Biochemist: The target is a DUF982 domain-containing protein from an unclassified Rhizobium: MINWSNSVEIVFNPAREIRVISNLHDAAQCLLHRWPSKTGKAYSKARTACLNALEGHIPAYYAREAFIAAATEANILRSA

The starting design is an 88-residue minibinder: MSKKEIEKKLEKAYKKAEKLYDKIDEMDEDDKEMAKLEVAVIRHAARELIIELYKKKGKNPDDVYKDGNSLPGELMKFLDEVLEKLNN

Here is the predicted structure of the unmutated complex.
């Protein structure tokens, strides 16, 4: 499992469920199955970045930054 | 995790891949991009499960593709087929 040095905390409404995301697999799962709106430029970039990172084409750090941007766009970022 | 639990999770992964495969002809470009990410996620999870399973069986995970009549071999080959169809 490819781990990020620093985790990302996101909050899912309406339950206000906090999730700590610390790797590419969990980030991709959120983007695929838990994302509040599957639209937006940052969301699309995060999907592509996570795919490229899972395939070994880019470092996990770039996918982490793209994921943070997507969480900010969706207004679910708690901490990074 | 027991061998039985691992095999059950691999079966679930195969069923997810089948659902993707059956829908590819109806997918637009955005749907295909999502499906490619789904395949990558399934493959990554399956690889970790296969490593654990093969360790328990005294097998080398690098030989999974040669194990084509087994669930692990069939799954990895089918994921390649799904991805190939998504790229066409």

How does it sit?

Structural biologist: Its second helix lies across the target's helices, with nonpolar side chains in the middle of the interface and acidic ones toward the ends. All structures and binding changes here are computed, not measured.

Biochemist: What if the binder changes glutamate 33 to threonine and valine 41 to proline?

Structural biologist: Glu33 forms a salt bridge with target Arg47, while Val41 rests on target His25, Gln29 and Leu32. Predicted binding is much weaker, with no reliable pose. Proline lacks a backbone amide hydrogen and probably disrupts the helix.

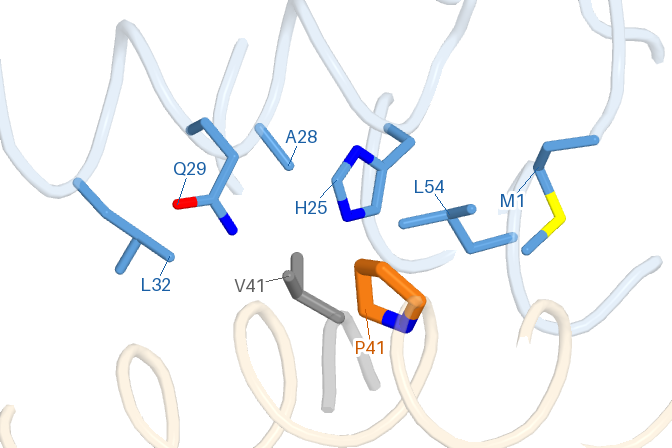
Valine 41 to proline near target His25, Gln29 and Leu32, with the old side chain gray, the new orange and target residues blue. Here and below, any dashes link polar atoms that lie close in one sampled model; the text goes by what most predictions agree on, which may be fewer bonds.

Biochemist: And leucine 37 to tyrosine with alanine 45 to glutamine?

Structural biologist: Leu37 nestles among target Ala28, Leu32, Arg47, Cys50 and Leu51; Ala45 grazes target His25. Predicted affinity decreases sharply, and the placement is uncertain. Tyrosine may be too bulky for that mostly nonpolar site.

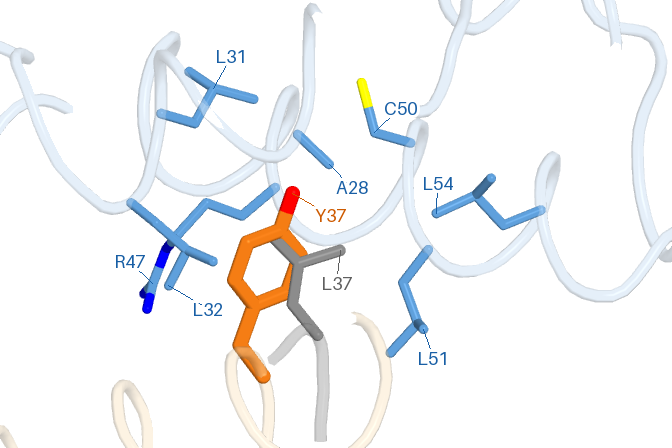
Leucine 37 to tyrosine among target Ala28, Leu32, Cys50 and Leu51.

Biochemist: Glutamate 38 to phenylalanine, plus valine 41 to alanine?

Structural biologist: Both touch target Leu32, and Glu38 hydrogen-bonds to target His33. The pair is predicted to weaken binding greatly, leaving no dependable pose. Phenylalanine cannot make that bond, and alanine offers less packing surface; either could matter.

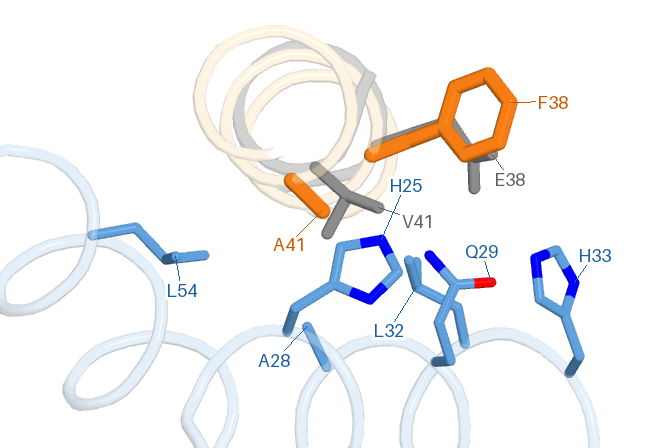
Valine 41 to alanine and glutamate 38 to phenylalanine near target Gln29, Leu32 and His33.

Biochemist: What about glutamate 38 to lysine and valine 41 to leucine?

Structural biologist: These replace the same two neighbors of target Leu32. Predicted binding is weaker. Leu41 covers target His25, Ala28 and Gln29, while the binder's Lys38 keeps touching Leu32 but lacks the bond to target His33. Reversing the charge may be costly.

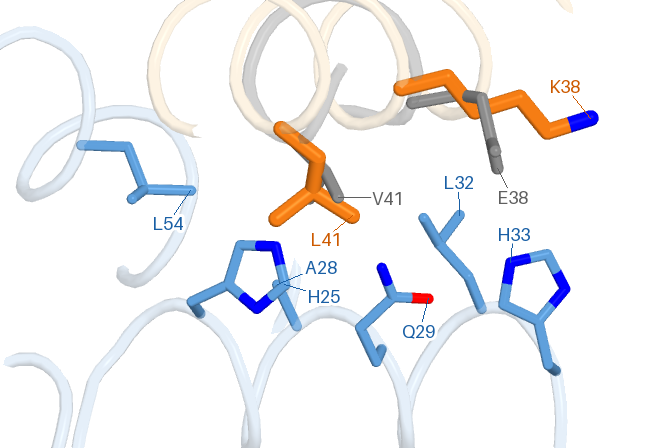
Valine 41 to leucine and glutamate 38 to lysine near target Ala28, Leu32 and His33.

Biochemist: Glutamate 33 to valine with leucine 37 to tyrosine?

Structural biologist: Both original residues meet target Arg47, one by charge and one by packing. Predicted affinity falls steeply, and no trustworthy pose emerges. Tyrosine recurs here, so crowding is plausible, although valine also removes a charge.

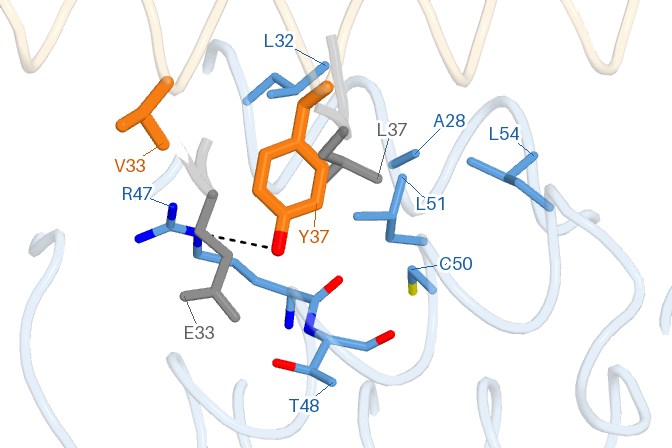
Leucine 37 to tyrosine and glutamate 33 to valine around target Arg47 and Leu51.

Biochemist: Valine 41 to leucine, alongside glutamate 74 to lysine?

Structural biologist: Val41 touches target His25, Gln29 and Leu32; Glu74, in the third helix, has no lasting target contact. Predicted binding is stronger, making this the best design so far, and both substitutions carry forward. Leu41 again trades Leu32 for target Ala28, while Lys74 stays off the interface. Leucine's longer reach may help, which casts suspicion on the earlier lysine at binder position 38.

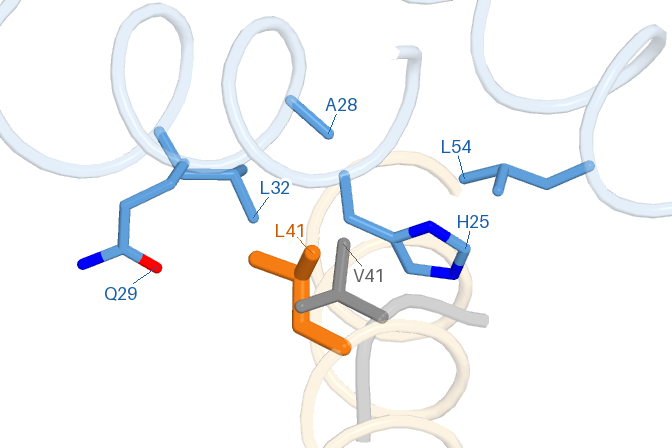
Valine 41 to leucine beside target His25, Ala28 and Gln29.

Biochemist: From there, methionine 34 to tryptophan and glutamate 38 to methionine?

Structural biologist: Met34 lies against target Leu32 and Arg47, and Glu38 against target Leu32 and His33. Predicted binding is far weaker, without a credible pose. The large, rigid tryptophan may not fit, and a polar contact is sacrificed too.

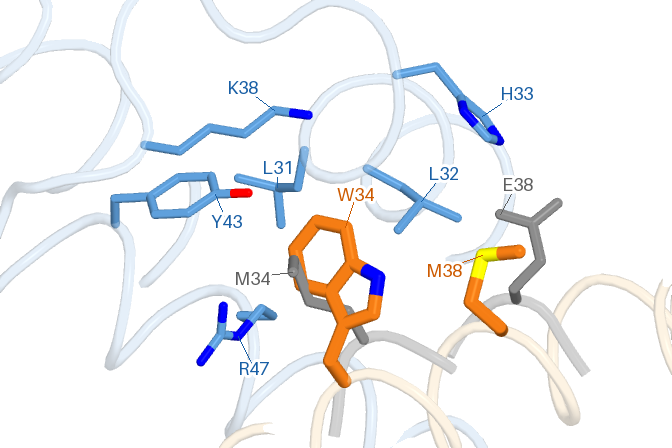
Methionine 34 to tryptophan and glutamate 38 to methionine near target Leu32, His33 and Arg47.

Biochemist: Methionine 34 to leucine and glutamate 38 to aspartate?

Structural biologist: The same two contacts with target Leu32 are involved. Predicted affinity decreases greatly. Leu34 keeps methionine's partners, but Asp38 misses target His33, and binder Asp30 and Glu33 both lose their salt bridges to target Arg47. Even conservative substitutions can apparently unsettle neighboring contacts.

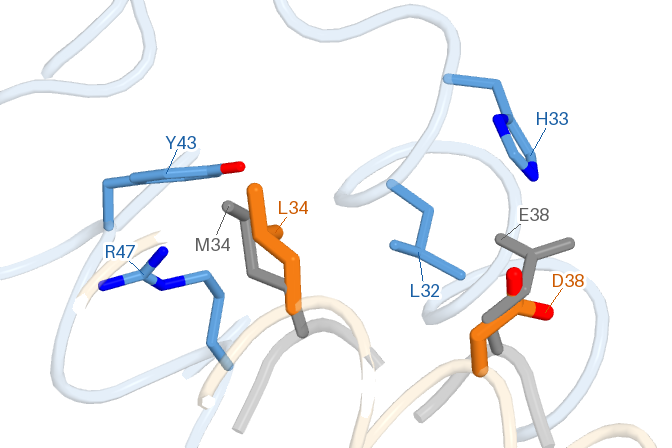
Methionine 34 to leucine and glutamate 38 to aspartate near target Leu32, His33 and Arg47.

Biochemist: Glutamate 33 to threonine with histidine 44 to arginine?

Structural biologist: Glu33 now engages target Arg47 and Thr48, and His44 touches target Met1 and His25. Predicted binding is essentially unchanged, so neither substitution is kept. Thr33 simply leans on Arg47, and Arg44 on His25. This salt bridge seems dispensable, unless arginine compensates.

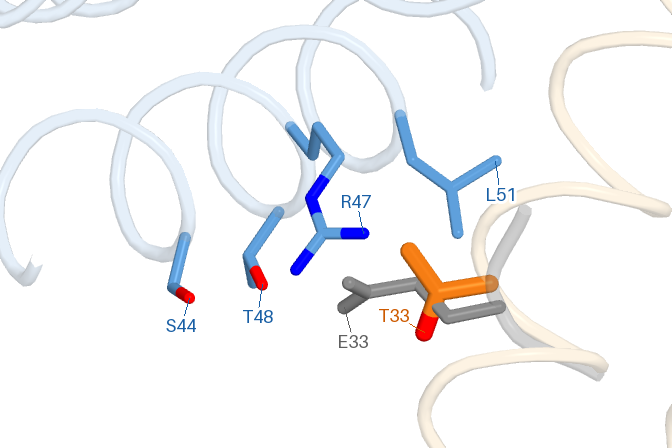
Glutamate 33 to threonine beside target Arg47 and Thr48.

Biochemist: Lysine 3 to isoleucine and histidine 44 to serine?

Structural biologist: Lys3 makes no steady contact; His44 lies against target Met1 and His25. Predicted affinity increases, and both join the best design so far. Ile3 remains off the interface, but Ser44 hydrogen-bonds to His25. Binder Glu48 regains a hydrogen bond to Met1's backbone, and Ala40 returns to target Leu54. The small serine may let the helix settle closer.

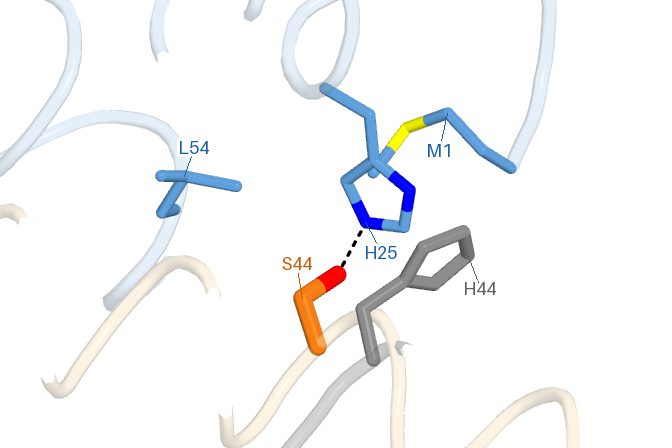
Histidine 44 to serine near target Met1 and His25.

Biochemist: Aspartate 30 to serine with alanine 40 to tyrosine?

Structural biologist: Asp30 pairs with target Arg47, and Ala40 touches target Leu54. Together the substitutions are predicted to weaken binding. Tyr40 spreads over target Leu51, Leu54 and Glu55, but Ser30 offers Arg47 only a hydrogen bond, and binder Glu48 leaves target Met1. The added packing probably cannot repay those losses.

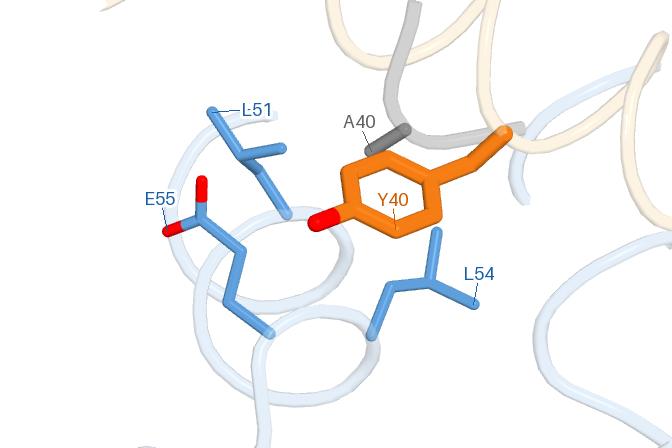
Alanine 40 to tyrosine near target Leu51, Leu54 and Glu55.

Biochemist: Leucine 37 to phenylalanine and glutamate 38 to isoleucine?

Structural biologist: Leu37 fills its central site, and Glu38 reaches target Leu32 and His33. Predicted binding is much weaker, with the pose unresolved. A ring may again crowd the site, though losing the glutamate could also be responsible.

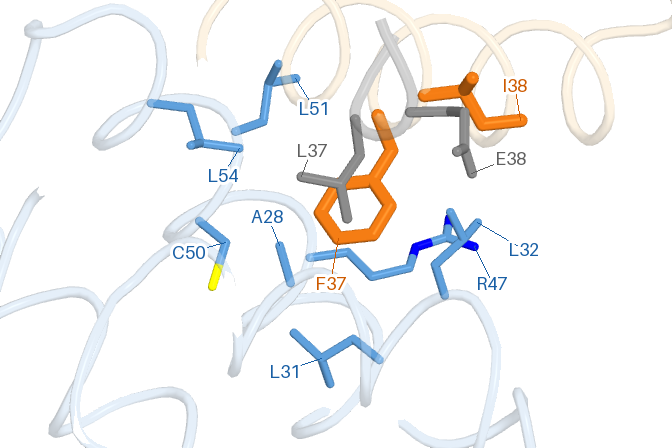
Leucine 37 to phenylalanine and glutamate 38 to isoleucine near target Leu32, Cys50 and Leu51.

Biochemist: Alanine 45 to valine, plus leucine 83 to glutamate?

Structural biologist: Ala45 only brushes target His25, and Leu83 target Glu55. The pair is predicted to strengthen binding, and both enter the best design so far. Val45 now packs against His25, plausibly filling a gap. Glu83 sits near the similarly charged Glu55, so its contacts don't explain the gain.

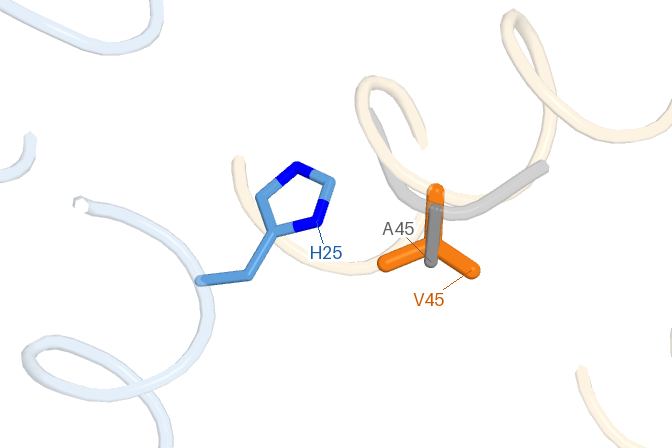
Alanine 45 to valine beside target His25.

Biochemist: Alanine 40 to leucine and glutamate 48 to histidine?

Structural biologist: Ala40 meets target Leu54, while Glu48 bonds to the backbone of target Met1. Predicted affinity drops steeply. Leu40 still touches Leu54, but His48 makes no stable contact, and binder Ser44 loses target His25. That end of the helix seems to lose its grip.

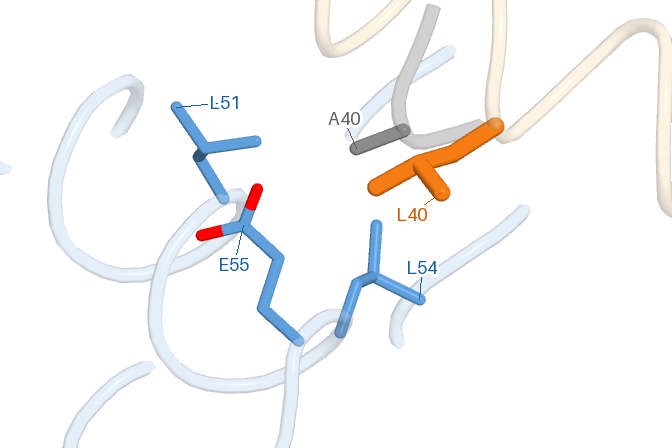
Alanine 40 to leucine near target Leu51, Leu54 and Glu55.

Biochemist: Leucine 37 to tyrosine with glutamate 48 to aspartate?

Structural biologist: Leu37 contacts target Leu32, Arg47, Cys50 and Leu51, and Glu48 holds target Met1. Predicted binding is far weaker. Asp48 preserves that hold, and Tyr37 even adds a hydrogen bond to target Ala28's backbone. However, binder Asp30 loses its salt bridge, perhaps because the ring shifts the helix.

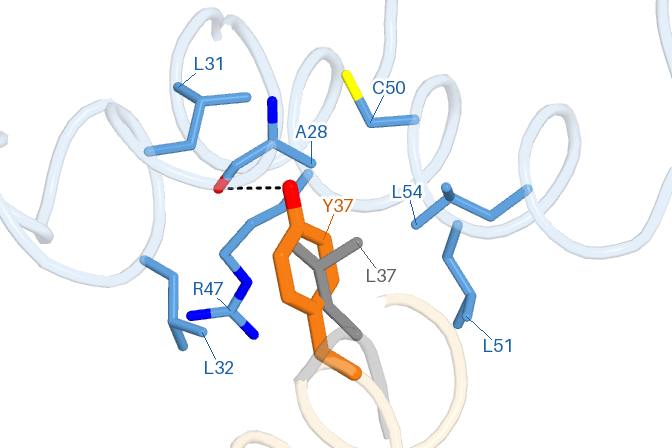
Leucine 37 to tyrosine among target Ala28, Leu32, Arg47 and Leu51.

Biochemist: Methionine 34 to phenylalanine and glutamate 48 to lysine?

Structural biologist: Met34 now rests on target Leu32, Lys38 and Arg47; Glu48 bonds to target Met1. Predicted affinity decreases greatly. Phe34 additionally reaches target Tyr43, but Lys48 lacks the backbone bond and Asp30's salt bridge disappears. Those polar losses likely outweigh the extra contact.

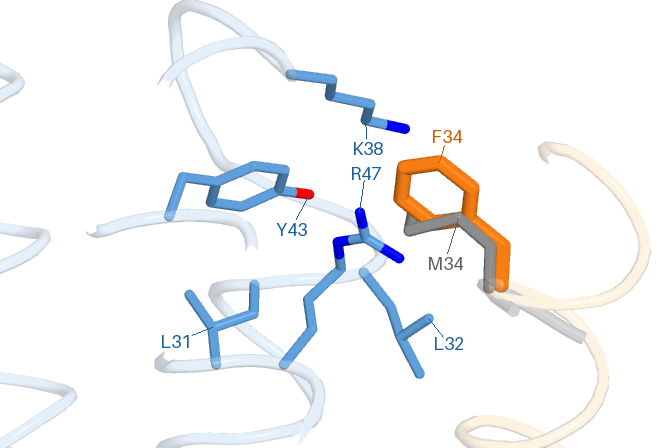
Methionine 34 to phenylalanine near target Leu32, Lys38, Tyr43 and Arg47.

Biochemist: Which design is best overall?

Structural biologist: The one carrying Ile3, Leu41, Ser44, Val45, Lys74 and Glu83. Its interface is confidently modelled, and its predicted binding is much stronger than at the start. Its sequence is: MSIKEIEKKLEKAYKKAEKLYDKIDEMDEDDKEMAKLEVALIRSVARELIIELYKKKGKNPDDVYKDGNSLPGKLMKFLDEVEEKLNN

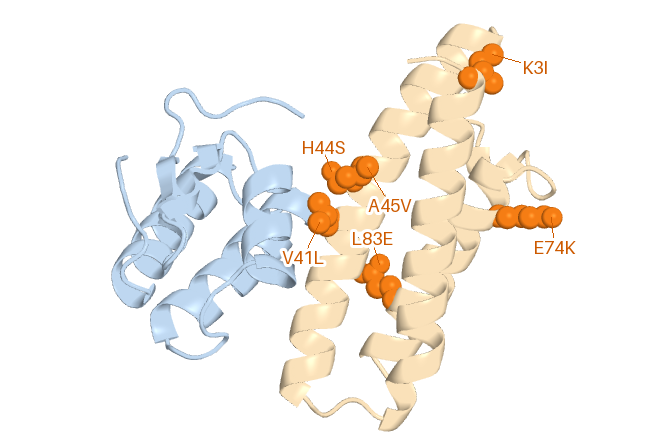
The final complex, with the target pale blue, the binder pale orange and side chains that differ from the start as orange spheres.

Biochemist: So what does this target want from a binder?

Structural biologist: The predictions favor a helix with modestly sized nonpolar residues at its center: Met34 and Leu37 against target Leu32 and Arg47, and Ala40 against target Leu54. Around target His25, they favor Leu41, a small hydrogen-bonding Ser44 and a compact Val45. Acidic residues hold the ends, Asp30 at target Arg47 and Glu48 at target Met1, while binder Glu33 looks more negotiable. Every design replacing Glu38 has weaker predicted binding, although its bond to target His33 is absent from the final model.

The predictions disfavor proline within this helix, aromatic rings at binder positions 34 and 37, larger side chains at 40, and extra packing that comes with lost polar anchors. Since the substitutions all come in pairs, each individual preference remains an inference.